# Single replacements in a nanobody against a heavy-metal-associated domain

The starting design is a 114-residue nanobody modelled against a bacterial heavy-metal-associated domain-containing protein.

Target: MNDTALKNKVIQTLLDIIPHLEIAHHIPGRIRLRISFSGIESLQGVDLGNHVNQIPGILSVRVNALALSAVVEYDPERLDPGLWEALAGLKDRPEQTKEVVDRLLALWG

Starting nanobody: QVQLVESGGGLVQAEGSLRLSCLVSGDLFEYSSFGWYRQAPGKQREFVARILVSGGTSYADSVRGRFTISKDNSKKTLYLQMGSLQPEDTAVYYCRLEGSPDYWGQGTQVTVSS

Predicted complex (target, then binder):
Amino acid sequence: MNDTALKNKVIQTLLDIIPHLEIAHHIPGRIRLRISFSGIESLQGVDLGNHVNQIPGILSVRVNALALSAVVEYDPERLDPGLWEALAGLKDRPEQTKEVVDRLLALWG
Amino acid sequence: QVQLVESGGGLVQAEGSLRLSCLVSGDLFEYSSFGWYRQAPGKQREFVARILVSGGTSYADSVRGRFTISKDNSKKTLYLQMGSLQPEDTAVYYCRLEGSPDYWGQGTQVTVSS
């Protein structure tokens, strides 16, 4: 399996989700994410499958499709809690996208 | 900042084909989703097609099977291949970098004659 192709697919999937993503609750190690109504139609055809589980530091992902939400448990020593905040904020600061993508890619490094 | 410039519009006969291009400046092309929209005289601008960062595509029902959206990251160019064109497809076509803020091109006229 090509690790570069997998990383790129995970990043691309995250970037498709981010414009519709809200943080409902966050403490180090556990974050609840919610997808806005706009995400239902805009993400049609996006494979939201198990690619997220490939991100270093993620321990579990529990999806509630009816509530349009997910709870992610992660190791805050491996995955900086601030990275989640940076990701969720990209819709308001798109100029920071390359920097945040570089931080994500560093997780595999 | 981001600029989008459409090209490829023109006059074409019904059942004909056209390929629209949208050249995008700036650093965000490979990190962004894009759409094509159109506005016919006297009508509201309507969605035509979208391509996501991951490559996923979606289409308005009126164009599904006839139009294909694609992109080339190396050329920073978005495309709309339009086939089986009908007079009802006559409109100004706009490309859009979707987001907040969103960015729009100036539009390119497509006219389909009988």

Each chain is numbered sequentially, without antibody conventions. The binder rests mainly on target helices. In CDR2, L52, V53 and S54 gather around the target's Q12, L15 and D16, with V53 and S54 hydrogen bonding to D16. In CDR1, Y31 lies against target L15, T97 and V101. Binder L28 and P101 both meet target P94.

All structures and effects on binding are computed predictions, not measurements.

## Trial 1: L to I at position 28

Checked in silico, this CDR1 replacement looks like a large upgrade and is carried forward. L28 lies against target P94, whereas I28 meets T97. The pose shifts, bringing binder V2 onto target P94 and E95, and binder D27 onto K98. The branched side chain may suit a seating that engages more of this helix.

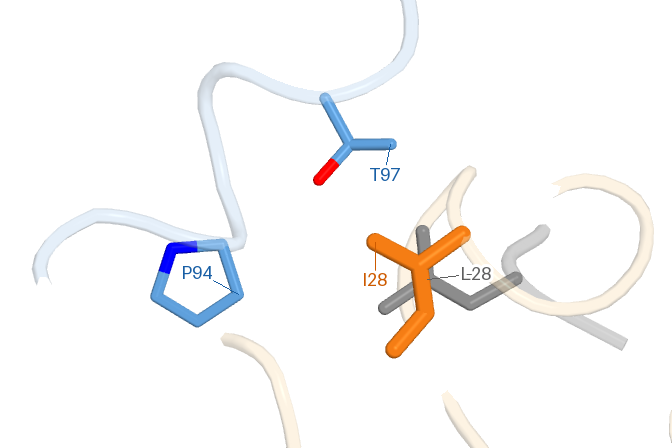
L to I at position 28 near target P94 and T97, with the old side chain gray, the new one orange and target residues blue. In every panel, a dashed line is a polar contact in that particular model; the description keeps to bonds found in a majority of the models.

## Trial 2: S to D at position 54

The D54 variant is predicted to reduce affinity greatly. In CDR2, S54 hydrogen bonds to target D16 through both backbone and side chain, while the variant has no reliable pose. Aspartate probably exchanges a hydrogen-bond donor for repulsion between like charges.

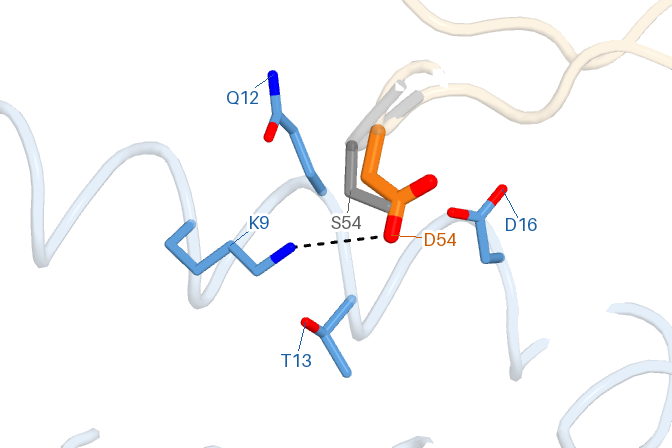
S to D at position 54 near target K9, Q12, T13 and D16.

## Trial 3: S to G at position 100

The binding outlook for G100, in CDR3, is likely negative. Serine hydrogen bonds to the backbone of target K91, which glycine only grazes. Binder V2 also leaves target P94 and E95, and binder S33 loses a hydrogen bond to D16. Added loop flexibility may contribute.

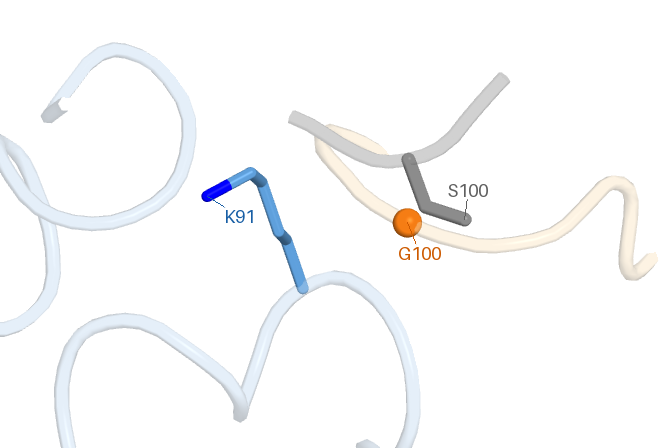
S to G at position 100 near target K91.

## Trial 4: S to Q at position 33

The complex bearing Q33 is likely much looser than with the best design so far. This CDR1 serine hydrogen bonds to target D16, and glutamine yields no dependable pose. The longer side chain may not fit.

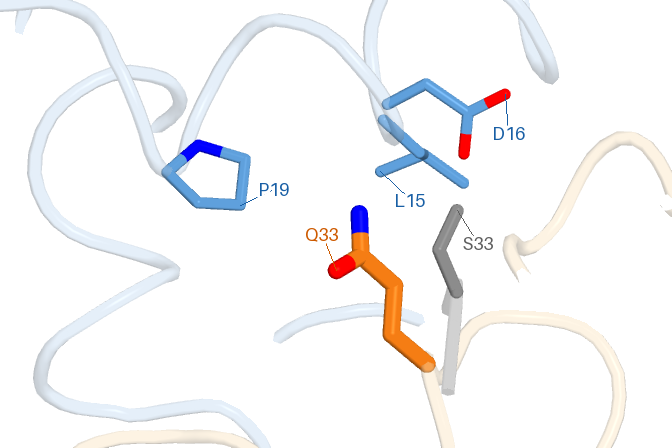
S to Q at position 33 near target L15, D16 and P19.

## Trial 5: P to R at position 101

The R101 variant is predicted to bind more tightly and is retained alongside I28. In the shifted pose, neither proline nor arginine at this CDR3 position holds a steady target contact, and binder S100 loses its bond to target K91. The contacts do not explain the gain.

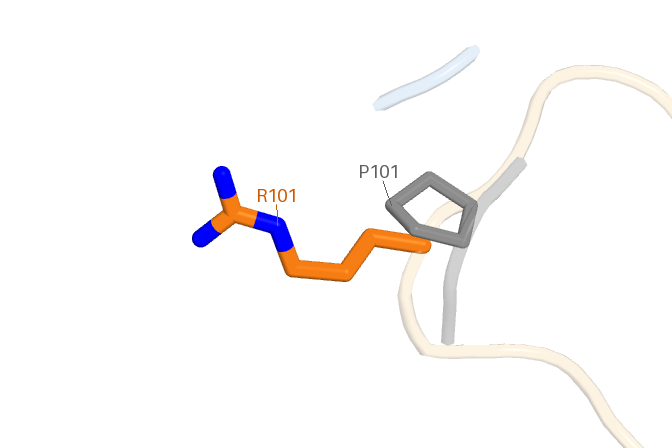
P to R at position 101, with no target residue close enough to be drawn.

## Trial 6: G to I at position 56

With I56, predicted engagement intensifies, and this replacement joins I28 and R101. Glycine makes no lasting contact, whereas isoleucine reaches from CDR2 to V46 in a target loop. This hydrophobic pairing apparently outweighs the loss of binder S33's bond to target D16.

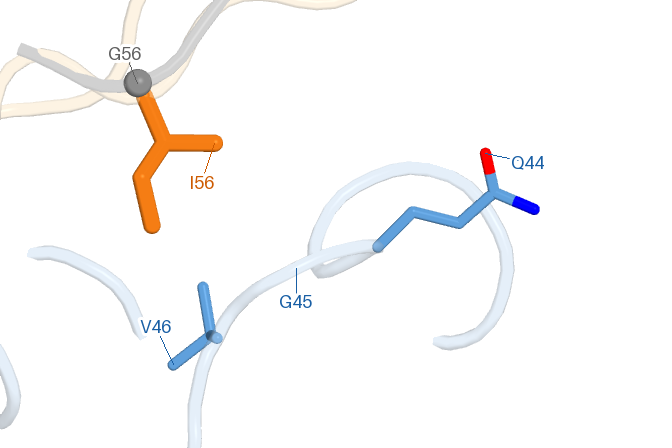
G to I at position 56 near target Q44, G45 and V46.

## Trial 7: V to I at position 53

In silico, I53 looks like a large downgrade. Like valine, it lies against target Q12 and L15 and bonds to D16 through its backbone. It also presses against D16, and binder S33 regains its bond there. These additions do not explain the decline, although the extra bulk may crowd CDR2.

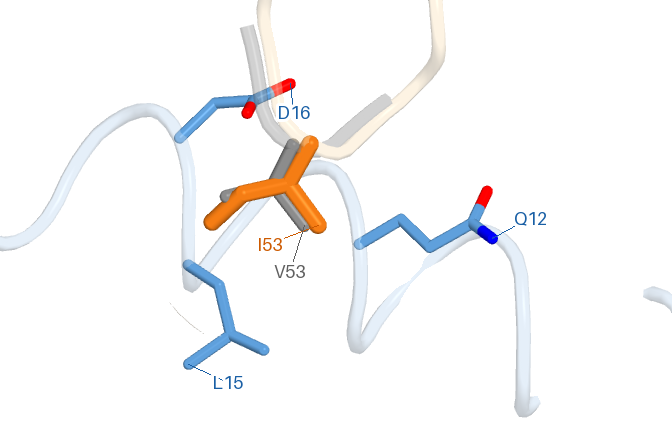
V to I at position 53 near target Q12, L15 and D16.

## Trial 8: L to M at position 97

The M97 variant is predicted to reduce affinity. Both side chains reach from CDR3 to target P94, but binder D27 and I28 lose target K98 and T97, respectively. Flexible methionine may support this seating less well.

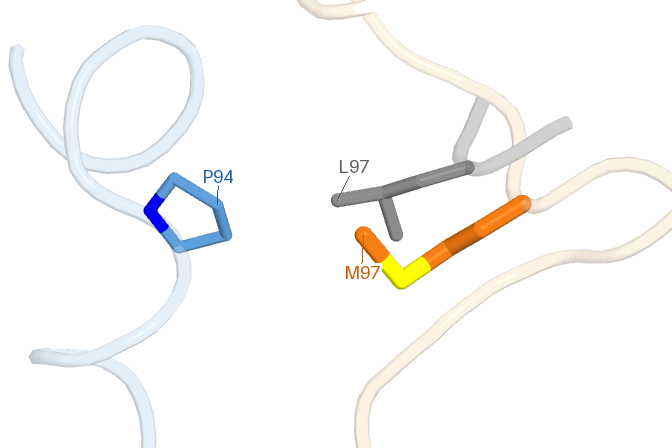
L to M at position 97 near target P94.

## Trial 9: V to S at position 53

The predicted outlook for S53 is strongly negative. Serine adds hydrogen bonds to target D16 and the Q12 backbone but gives up valine's contact with L15. Binder Y31 leaves target T97 and gains N8 and I11, while binder E30 bonds to Q12. Taken with the isoleucine result, this suggests a site needing a nonpolar group of valine's size.

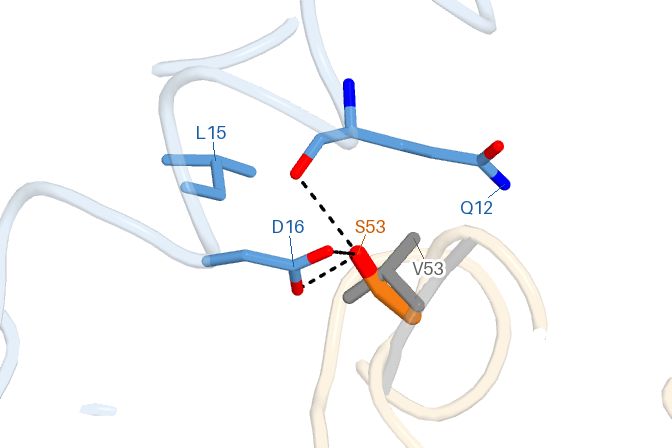
V to S at position 53 near target Q12, L15 and D16.

## Trial 10: I to T at position 56

The complex bearing T56 is likely looser than with the best design so far. Threonine fails to maintain isoleucine's contact with target V46. Since glycine also falls short, hydrophobic reach seems to matter here.

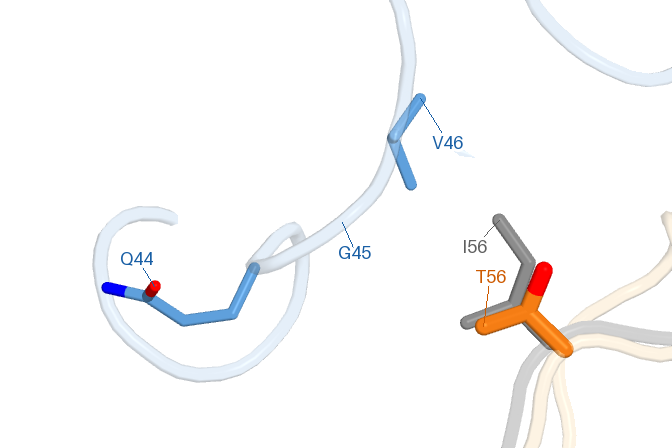
I to T at position 56 near target Q44, G45 and V46.

## Trial 11: S to N at position 54

The N54 variant is predicted to bind less tightly. Asparagine keeps the backbone bond to target D16 but loses the side-chain bond, despite new contacts with Q12 and from binder V53 and I56 to target D16 and G45. Its milder penalty relative to aspartate is consistent with losing the bond without adding repulsion.

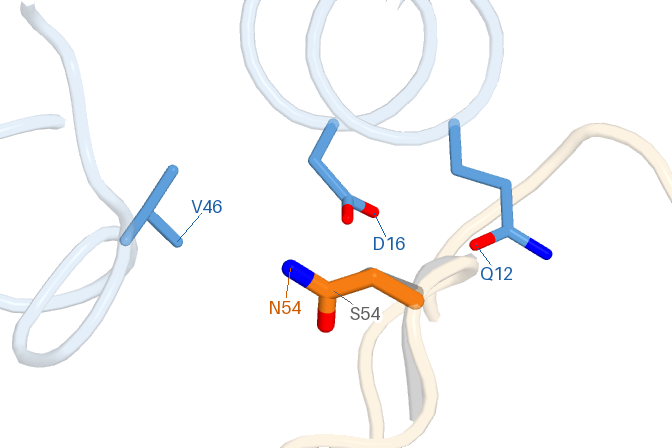
S to N at position 54 near target Q12, D16 and V46.

## Trial 12: G to D at position 99

With D99, predicted engagement fades sharply. This CDR3 glycine skims target P19, H20 and K91. Aspartate settles against P19, and binder V2 loses target P94. The close approach may leave little room for a charged side chain.

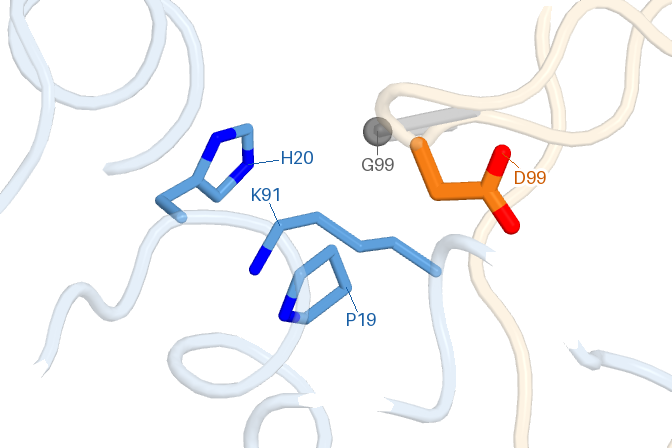
G to D at position 99 near target P19, H20 and K91.

## Trial 13: D to L at position 27

Computationally, L27 looks like a large downgrade. The CDR1 aspartate lies against target K98, whereas leucine finds no stable partner. Binder I28 moves from target T97 to K98, and binder V2 leaves P94 and E95. Attraction between opposite charges may help hold this edge in place.

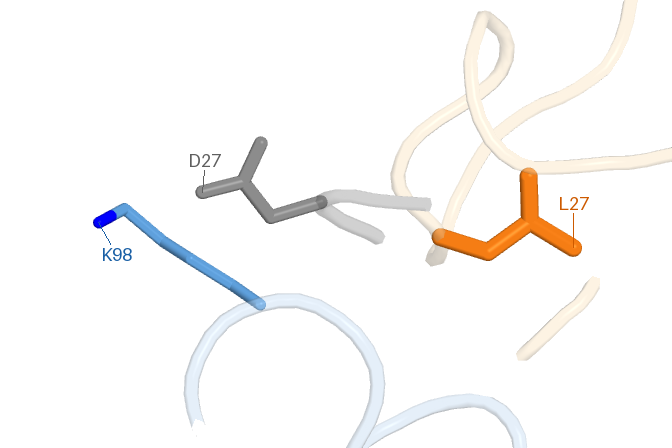
D to L at position 27 near target K98.

## Trial 14: D to E at position 27

The E27 variant is predicted to be roughly affinity-neutral, and aspartate stays. Glutamate preserves the contact with target K98, suggesting that charge matters more here than length.

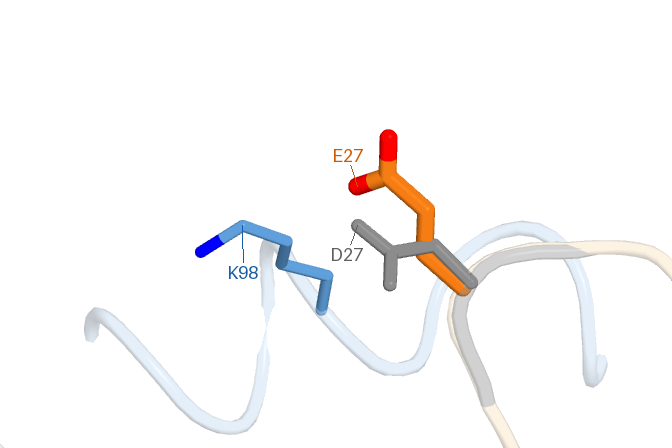
D to E at position 27 near target K98.

## Trial 15: Y to K at position 31

The binding outlook for K31 is likely very negative. Tyrosine spans target L15, T97 and V101, and with lysine the model cannot place the binder with confidence. A flexible, charged chain probably substitutes poorly for a ring on this largely nonpolar patch.

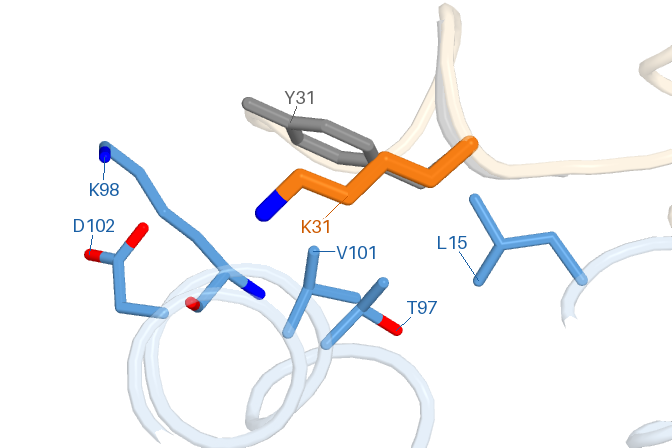
Y to K at position 31, laid onto the earlier design's pose, near target L15, T97, K98, V101 and D102.

## Trial 16: R to D at position 50

The complex bearing D50 is likely looser than with the best design so far. In CDR2, arginine rests against target S42, and aspartate hydrogen bonds to it instead. Binder I28 gains target P94, but binder D27 loses K98. Negative charge may be unwelcome near target E41.

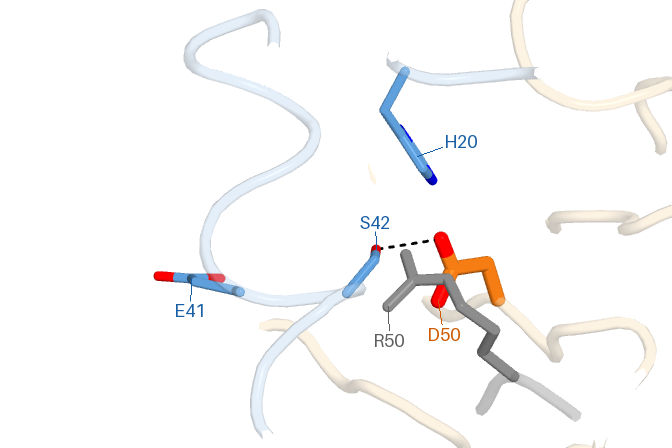
R to D at position 50 near target H20, E41 and S42.

## Trial 17: S to Y at position 33

The Y33 variant is predicted to bind far less tightly. Serine now only brushes target D16, while tyrosine contacts D16, P19 and H20 and hydrogen bonds to H20. As with glutamine, the decline may reflect too much bulk, which the added contacts do not offset.

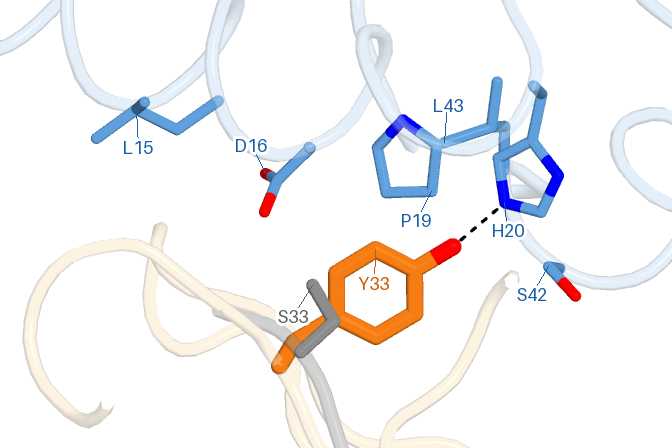
S to Y at position 33 near target L15, D16, P19, H20, S42 and L43.

## The resulting design

The best design overall carries L to I at position 28, G to I at position 56 and P to R at position 101. Its interface is confidently modelled, and it is predicted to bind far better than the start.

Final nanobody: QVQLVESGGGLVQAEGSLRLSCLVSGDIFEYSSFGWYRQAPGKQREFVARILVSGITSYADSVRGRFTISKDNSKKTLYLQMGSLQPEDTAVYYCRLEGSRDYWGQGTQVTVSS

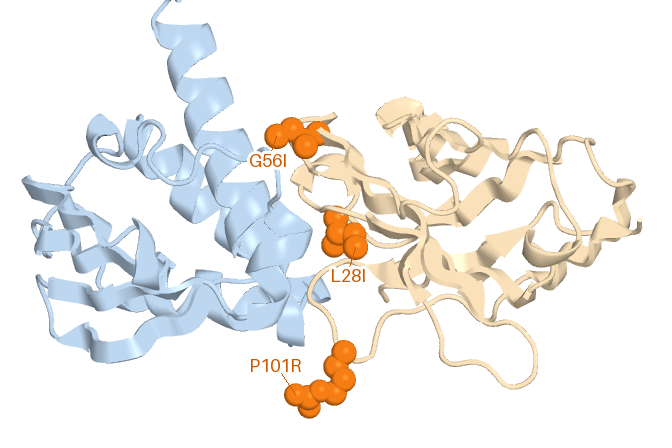
The whole final complex, with the target pale blue, the binder pale orange and side chains that differ from the start as orange spheres.

## What this target wants from a binder

Around target Q12, L15 and D16, the predictions favor a closely fitted CDR2, with valine at binder position 53, a serine hydroxyl at 54 and L52 alongside. Hydrophobic I56 extends the interface to target V46, and arginine is preferred to aspartate at binder position 50, beside target S42.

Along the target helix from P94 to V101, they favor an aromatic ring at binder position 31, isoleucine at 28 and an acidic side chain at 27, facing target K98. Binder L97, V2 and Y103 cover target P94. Arginine is preferred to proline at binder position 101, and serine to glycine at 100, though the reasons are less clear.

The predictions disfavor bulk at binder position 33, aspartate at 54 or 99, lysine at 31, and either a larger or a polar residue at 53. Several variants gain contacts yet are predicted to bind worse, so fit appears to matter more than added contact.